The target was the small subunit of exodeoxyribonuclease 7 from a Parcubacteria group bacterium, part of an enzyme that degrades single-stranded DNA. The site lay along its helices and a connecting loop, where leucines and phenylalanines were interspersed with charged residues.

Target sequence: MAKKTTFAEQFSELETITEWFETADVDLDEGLKKFERGLELAKALKQKLADVENTVVTLKKKFAALEETDEAPDEASSQETT

The starting design was a helical minibinder of 68 residues: SSEEIRRLIRIARRRVSEAARRSRLSEIEAEELLLIAVGVIILLLASGASAEEARRRMDEAVEREARQ

Predicted complex (target, then binder):
Amino acid sequence: MAKKTTFAEQFSELETITEWFETADVDLDEGLKKFERGLELAKALKQKLADVENTVVTLKKKFAALEETDEAPDEASSQETT
Amino acid sequence: SSEEIRRLIRIARRRVSEAARRSRLSEIEAEELLLIAVGVIILLLASGASAEEARRRMDEAVEREARQ
């Protein structure tokens, strides 16, 4: 089954891990596993935020390009040779 | 001991909260910082370090990571 996780699911799992550290009798072996999983989740969540930021930048460029095209109706610049 | 670990985790939570406010960390960044702080404590105690050394290293890690 392909791994398909949402931001909300990953953040919820991260919160569950931190809650475990605060409420459980921390066993070293289990604690190391939880710590390792928690860092993996945090890395994935930060990557998703970075991907969203990159997408916004790309959309802003496309929007600016569309605005530029719509703004230049008289594009008969063939008369300018420099 | 469990009591020592619980006390160190409480201190870590306080340090992380202070750092998160000062550096204006997002919720995800703050949760990650807490995990780093707890991980430092657990790894050092497992390696035989004293609670004082674990706390000192945790404080350093929190400050370093919060500045990124």

All structures and binding effects described here, however plausible, were computed rather than measured. Each mutant was compared with the baseline, the best design up to that point.

The first mutant, I28D+I36L, changed two isoleucines in the binder's second helix. Neither had assignable contacts, because the starting design could not be placed reliably on the target. With these edits, engagement was predicted to be impaired, and they were dropped. The mutant had no dependable placement either, so contacts could not explain the loss.

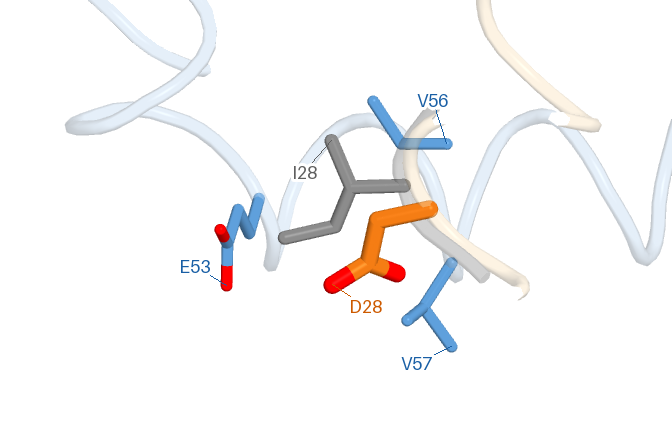
I28D is shown near target Glu53, Val56 and Val57, with the old binder laid onto the new pose, the old side chain gray, the new one orange and target residues blue. These views use one predicted model apiece and draw its polar contacts as dashes; only those that persist from model to model count as bonds in the text.

E27I replaced a second-helix glutamate, also without known partners, with a branched hydrocarbon. The computed verdict was a roughly equivalent binder. The binding mode stayed uncertain, and the baseline kept Glu27.

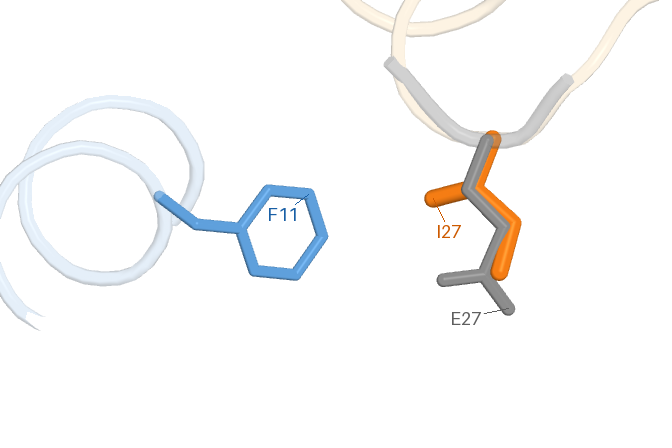
E27I is shown beside target Phe11.

L35E+L43P altered two leucines of the same helix, whose contacts were likewise undefined. When the pair was introduced, the modelled complex was weaker, and the baseline stood. No reliable arrangement emerged. Proline may have disturbed the helix, or glutamate may have removed useful nonpolar surface.

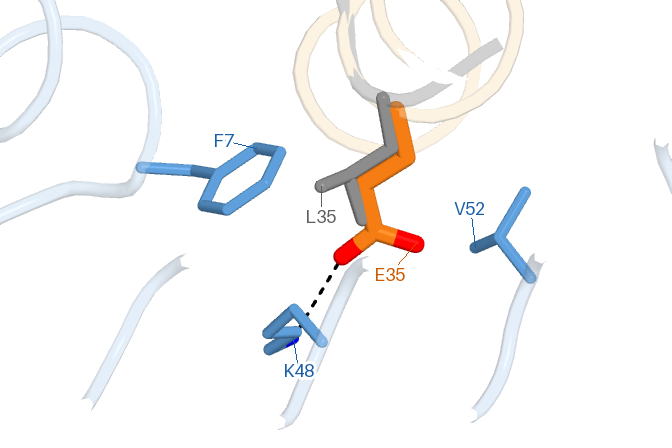
L35E is shown with target Phe7, Lys48 and Val52, the old binder laid onto the new pose.

E31M+I42L exchanged a glutamate and an isoleucine in the second helix, again with no established partners. Predicted engagement was greatly enhanced, and this mutant became the baseline. The binder now took a well-defined position: its Met31 lay against target Phe11, Leu14, Glu15 and Thr18, and its Leu42 against target Leu28, Gly31 and Leu32. Methionine plausibly suited a largely nonpolar patch where glutamate would have faced burial beside another acid. Leucine may also have fitted better than isoleucine, so neither edit could take sole credit.

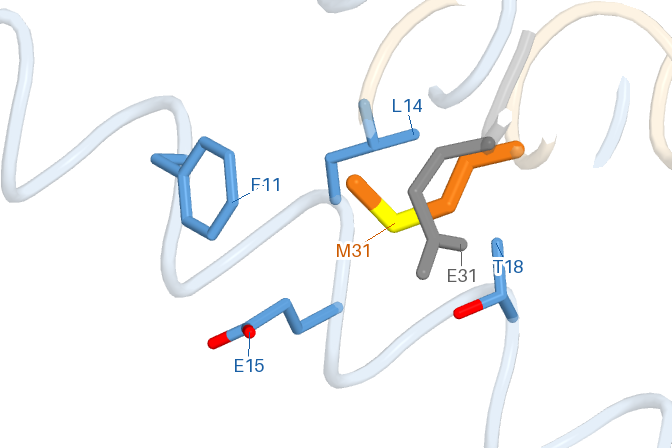
E31M is shown among target Phe11, Leu14, Glu15 and Thr18.

E32M+A46L changed binder Glu32, which touched target Ala42 and formed a salt bridge with Lys46, and binder Ala46, which rested on target Leu28. The prediction was a severely impaired binder, and the edits were discarded. The defined binding mode disappeared, perhaps through loss of the charge pair, crowding by the larger leucine, or both.

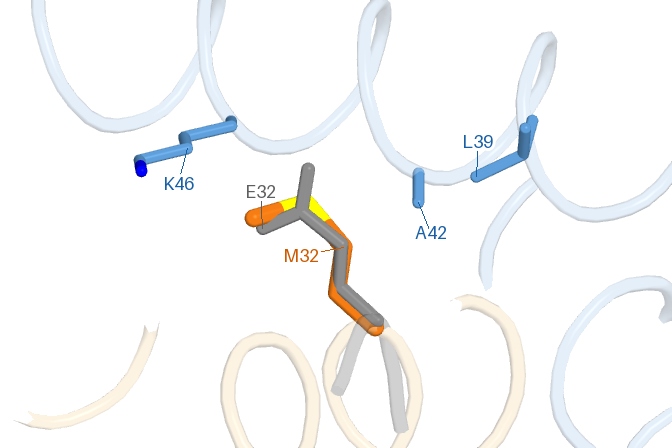
E32M is shown with target Leu39, Ala42 and Lys46.

R13M+E32K reversed the charge facing target Lys46 and replaced Arg13 of the binder's first helix, which contacted target Glu22 and hydrogen-bonded to its backbone. The modelled complex was much weaker, leaving the baseline unchanged. The mutant could not be placed with confidence. Lysine opposite lysine would probably have been repulsive, although losing the arginine may have mattered too.

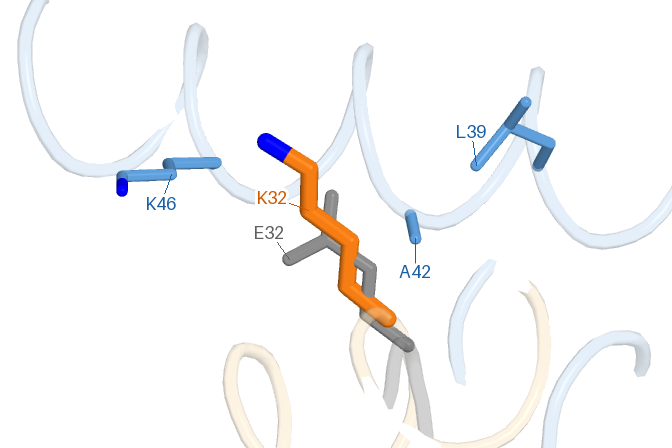
E32K is shown with target Leu39, Ala42 and Lys46.

M31Y put an aromatic ring where the binder's methionine met target Phe11, Leu14, Glu15 and Thr18. Engagement was expected to be impaired, so methionine stayed. Tyrosine touched the same residues, which suggested a problem of shape: a rigid ring cannot conform to a surface as a flexible chain can.

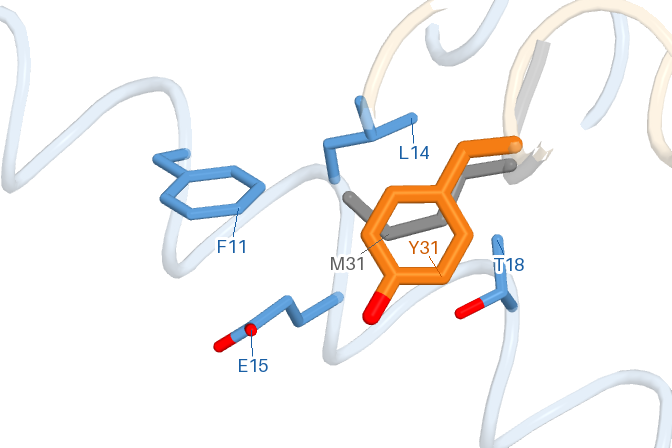
M31Y is shown against target Phe11, Leu14, Glu15 and Thr18.

M31F replaced the same methionine, on the same patch, with a ring lacking the hydroxyl. The computed verdict was a greatly impaired binder, and it was rejected. The partners were again unchanged, and did not explain why phenylalanine fared worse than tyrosine. Together, the two mutants implied that hydrophobicity alone was insufficient here.

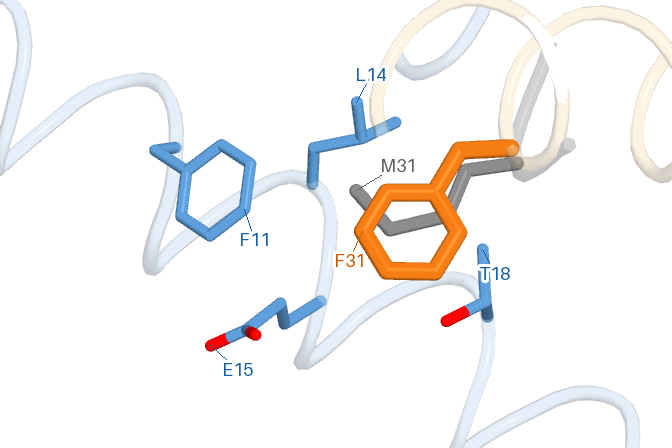
M31F is shown against target Phe11, Leu14, Glu15 and Thr18.

V38M+G39Y enlarged two neighbors in the second helix: Val38, which touched target Phe21, and Gly39, which only grazed target Phe35. With both introduced, the predicted complex was far weaker, and neither was kept. Met38 retained the valine's partner, while Tyr39 reached target Leu32 and Phe35. Elsewhere, binder Leu42 traded target Leu32 for Val26, binder Ile5 lost target Leu28, and binder Glu27 no longer lay near target Glu15. The added bulk seemed to have shifted the binder, disturbing existing packing as it made new contacts.

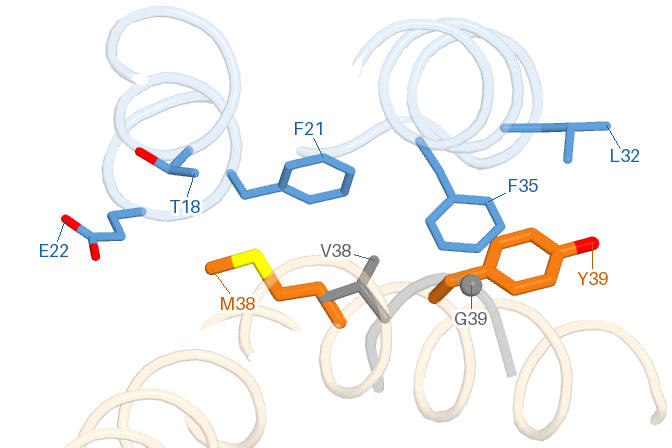
V38M+G39Y is shown with target Thr18, Phe21, Glu22, Leu32 and Phe35.

I28T+E32L replaced binder Ile28, which nestled against target Phe7, Phe11, Leu45 and Lys46, together with the salt-bridging Glu32. Modelled engagement fell sharply, and the baseline was retained. No trustworthy placement remained. Threonine offered less nonpolar surface and leucine could not pair with a charge, so either might have been responsible.

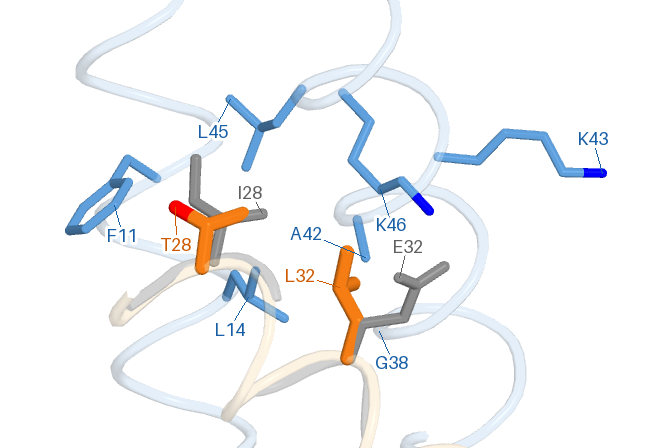
I28T+E32L is shown laid onto the earlier design's pose, near target residues including Phe11, Ala42, Leu45 and Lys46.

L34P substituted a leucine in the middle of the second helix that leaned on target Thr18. The prediction was a much poorer binder, and the edit was dropped. Its position on the target became uncertain. Proline lacks the backbone hydrogen needed for helical hydrogen bonding, and probably distorted the helix that carried most of the interface.

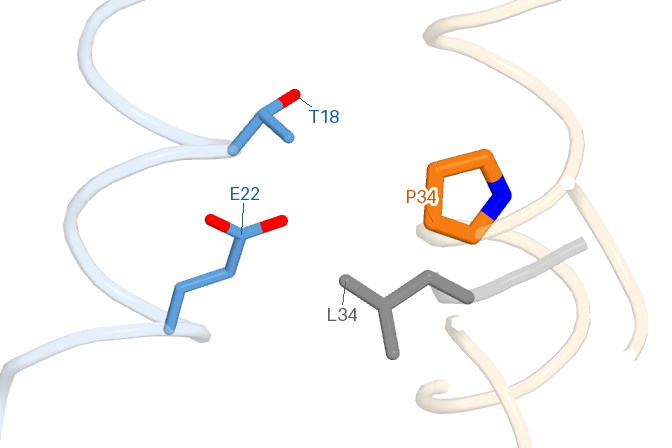
L34P is shown near target Thr18 and Glu22.

L43R placed a charged residue late in the second helix, where leucine touched target Leu32. When it was introduced, the computed complex was much tighter, and the mutant became the baseline. Arg43 lay against target Phe35, and binder Ser2 gained a hydrogen bond to Asp25 in the target's loop. Arginine can offer an aromatic ring both a hydrocarbon stem and a cation, which may have suited this spot, though the distant hydrogen bond could also have contributed.

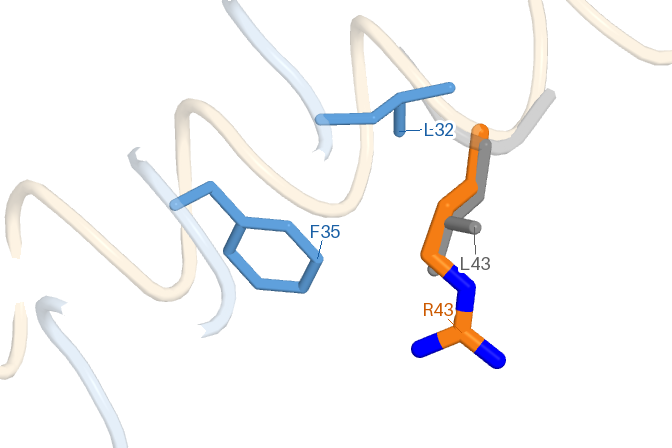
L43R is shown with target Leu32 and Phe35.

I28E put an acid in place of the isoleucine that contacted target Phe7, Phe11, Leu45 and Lys46. Engagement was predicted to be severely impaired, and isoleucine stayed. The binder lost its defined placement. Despite the nearby lysine, burying a carboxylate among these nonpolar side chains was probably too costly.

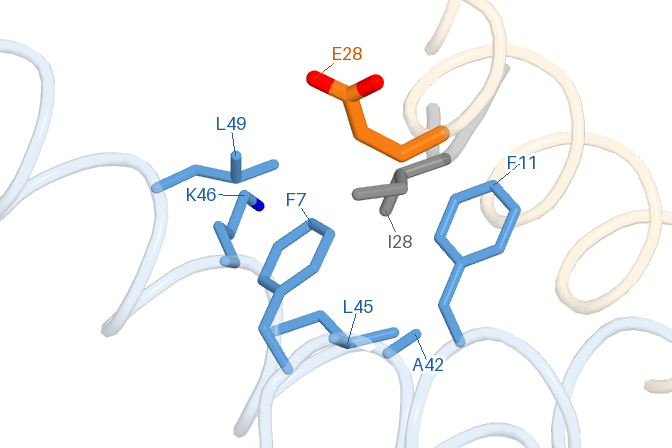
I28E is shown among target Phe7, Phe11, Ala42, Leu45, Lys46 and Leu49.

G39A+L42I added a methyl group to the glycine that skimmed target Phe35, and moved the branch point of binder Leu42, then touching target Phe21, Leu28, Gly31 and Leu32. The computed verdict was a greatly impaired binder, and the pair was discarded. No reliable binding mode survived. This stretch apparently demanded a close steric fit, though the two edits could not be judged separately.

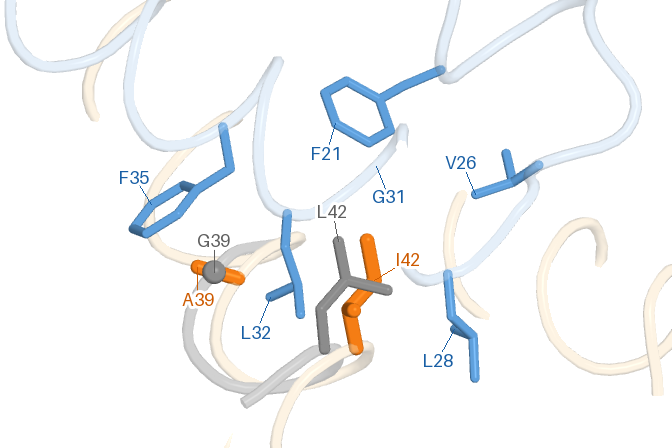
G39A+L42I is shown with target Phe21, Val26, Leu28, Gly31, Leu32 and Phe35.

L34F+L35V enlarged binder Leu34, which touched target Thr18, and shortened binder Leu35, which touched target Phe21, Gly38 and Leu39. The modelled complex was tighter, and both edits entered the baseline. Phe34 spread across target Thr18, Phe21 and Glu22, while Val35 met target Phe35, Gly38 and Leu39. Binder Leu42 gave up its contact with target Phe21. Redistributing bulk between neighbors may have matched the surface better, but neither edit was tested alone.

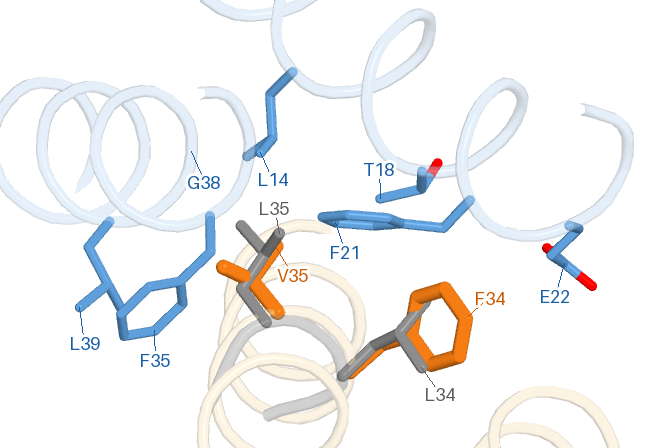
L34F+L35V is shown with target Leu14, Thr18, Phe21, Glu22, Phe35, Gly38 and Leu39.

L44F changed a second-helix leucine that had no persistent contact with the target. Predicted engagement was essentially preserved, and the baseline did not change. Phenylalanine found no steady partner either, as expected of a position outside the interface.

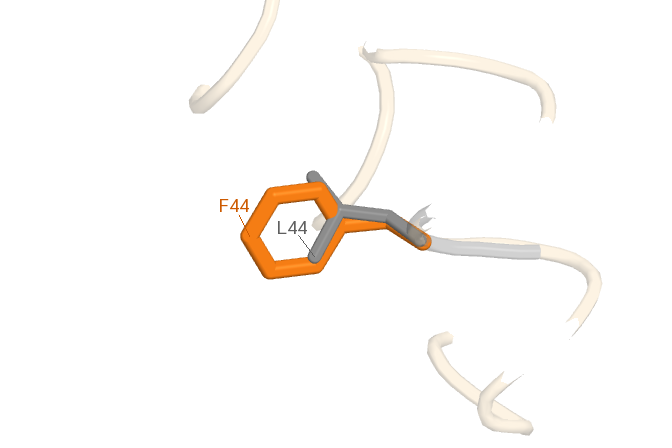
L44F is shown with no target residue close enough to be drawn.

L45I reshaped the adjacent binder leucine, which just brushed target Leu28. The prediction was an approximately equivalent binder, so the edit was not carried forward. Binder Ile45 and Ala46 both settled against target Leu28, but this extra packing apparently added little.

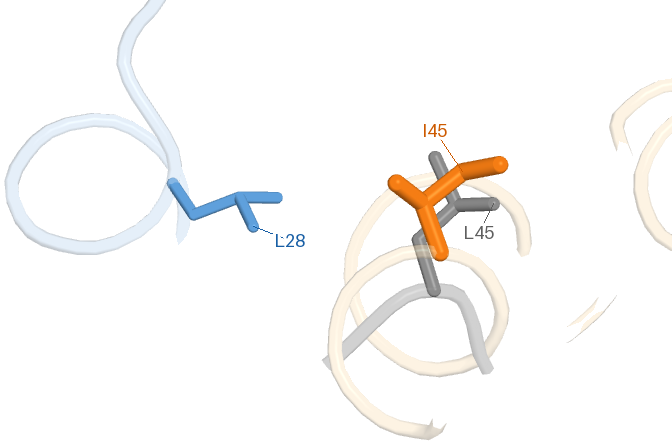
L45I is shown beside target Leu28.

F34W+A46I enlarged binder Phe34, which covered target Thr18, Phe21 and Glu22, and binder Ala46, which lightly touched target Leu28 and Leu32. With these edits the computed complex was far weaker, and they were rejected. Trp34 kept the same partners and Ile46 pressed on both leucines, but binder Ile9 lost target Phe21 and binder Leu42 lost target Leu28. One or both larger side chains may have propped the surfaces apart.

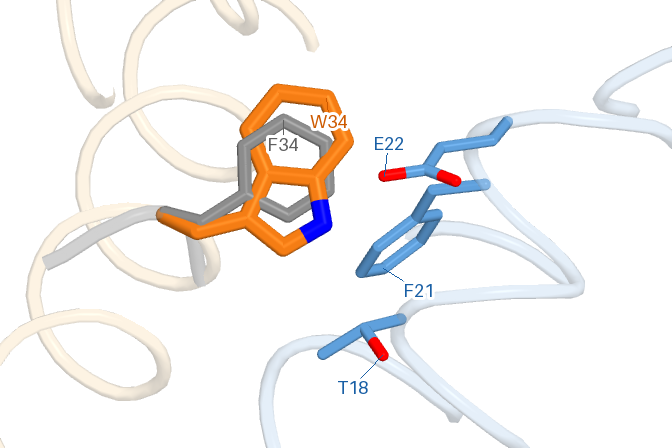
F34W is shown against target Thr18, Phe21 and Glu22.

The best design overall carried E31M+L34F+L35V+I42L+L43R. It had a confidently modelled interface and was predicted to bind far better than the starting design.

Final sequence: SSEEIRRLIRIARRRVSEAARRSRLSEIEAMELFVIAVGVILRLLASGASAEEARRRMDEAVEREARQ

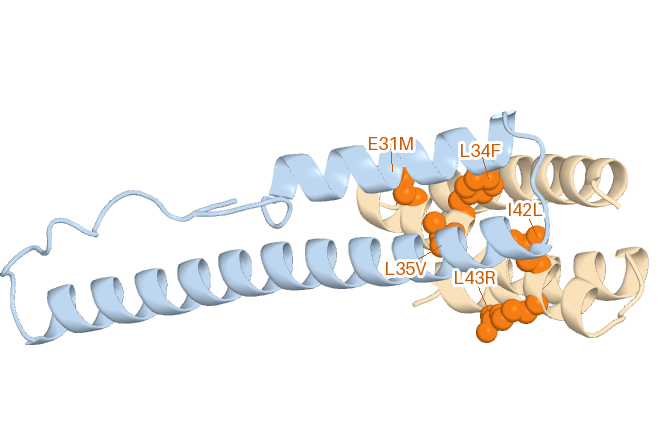
The whole final complex is shown with the target pale blue, the binder pale orange and the side chains that differ from the start as orange spheres.

Against this target, the predictions favored an unbroken second helix with a closely fitted, mostly nonpolar face. That face placed Ile28 against target Phe7, Phe11, Leu45 and Leu49, a flexible Met31 across the patch from target Phe11 to Thr18, and Leu42 against target Leu28, Gly31 and Leu32. Between them, binder Phe34 and the smaller Val35 were favored as a pair, with binder Val38 resting on target Phe21 and a glycine retained at binder position 39.

Charge was favored where it had a suitable partner, most clearly binder Arg43 on target Phe35. The best design also had salt bridges from binder Glu32 to target Lys46 and from binder Arg13 to target Glu22, although neither was tested in isolation. Binder Ser2, Ile5 and Ile9 engaged the target's loop and its flanks.

The predictions disfavored an acid at binder position 28, phenylalanine or tyrosine at 31, and proline at 34. They also disfavored paired edits that removed Glu32 or added bulk at 39 or 46, while the substitutions tried at 27, 44 and 45 made little difference. Overall, they rewarded side chains of matching shape and polarity over those that simply touched more of the target.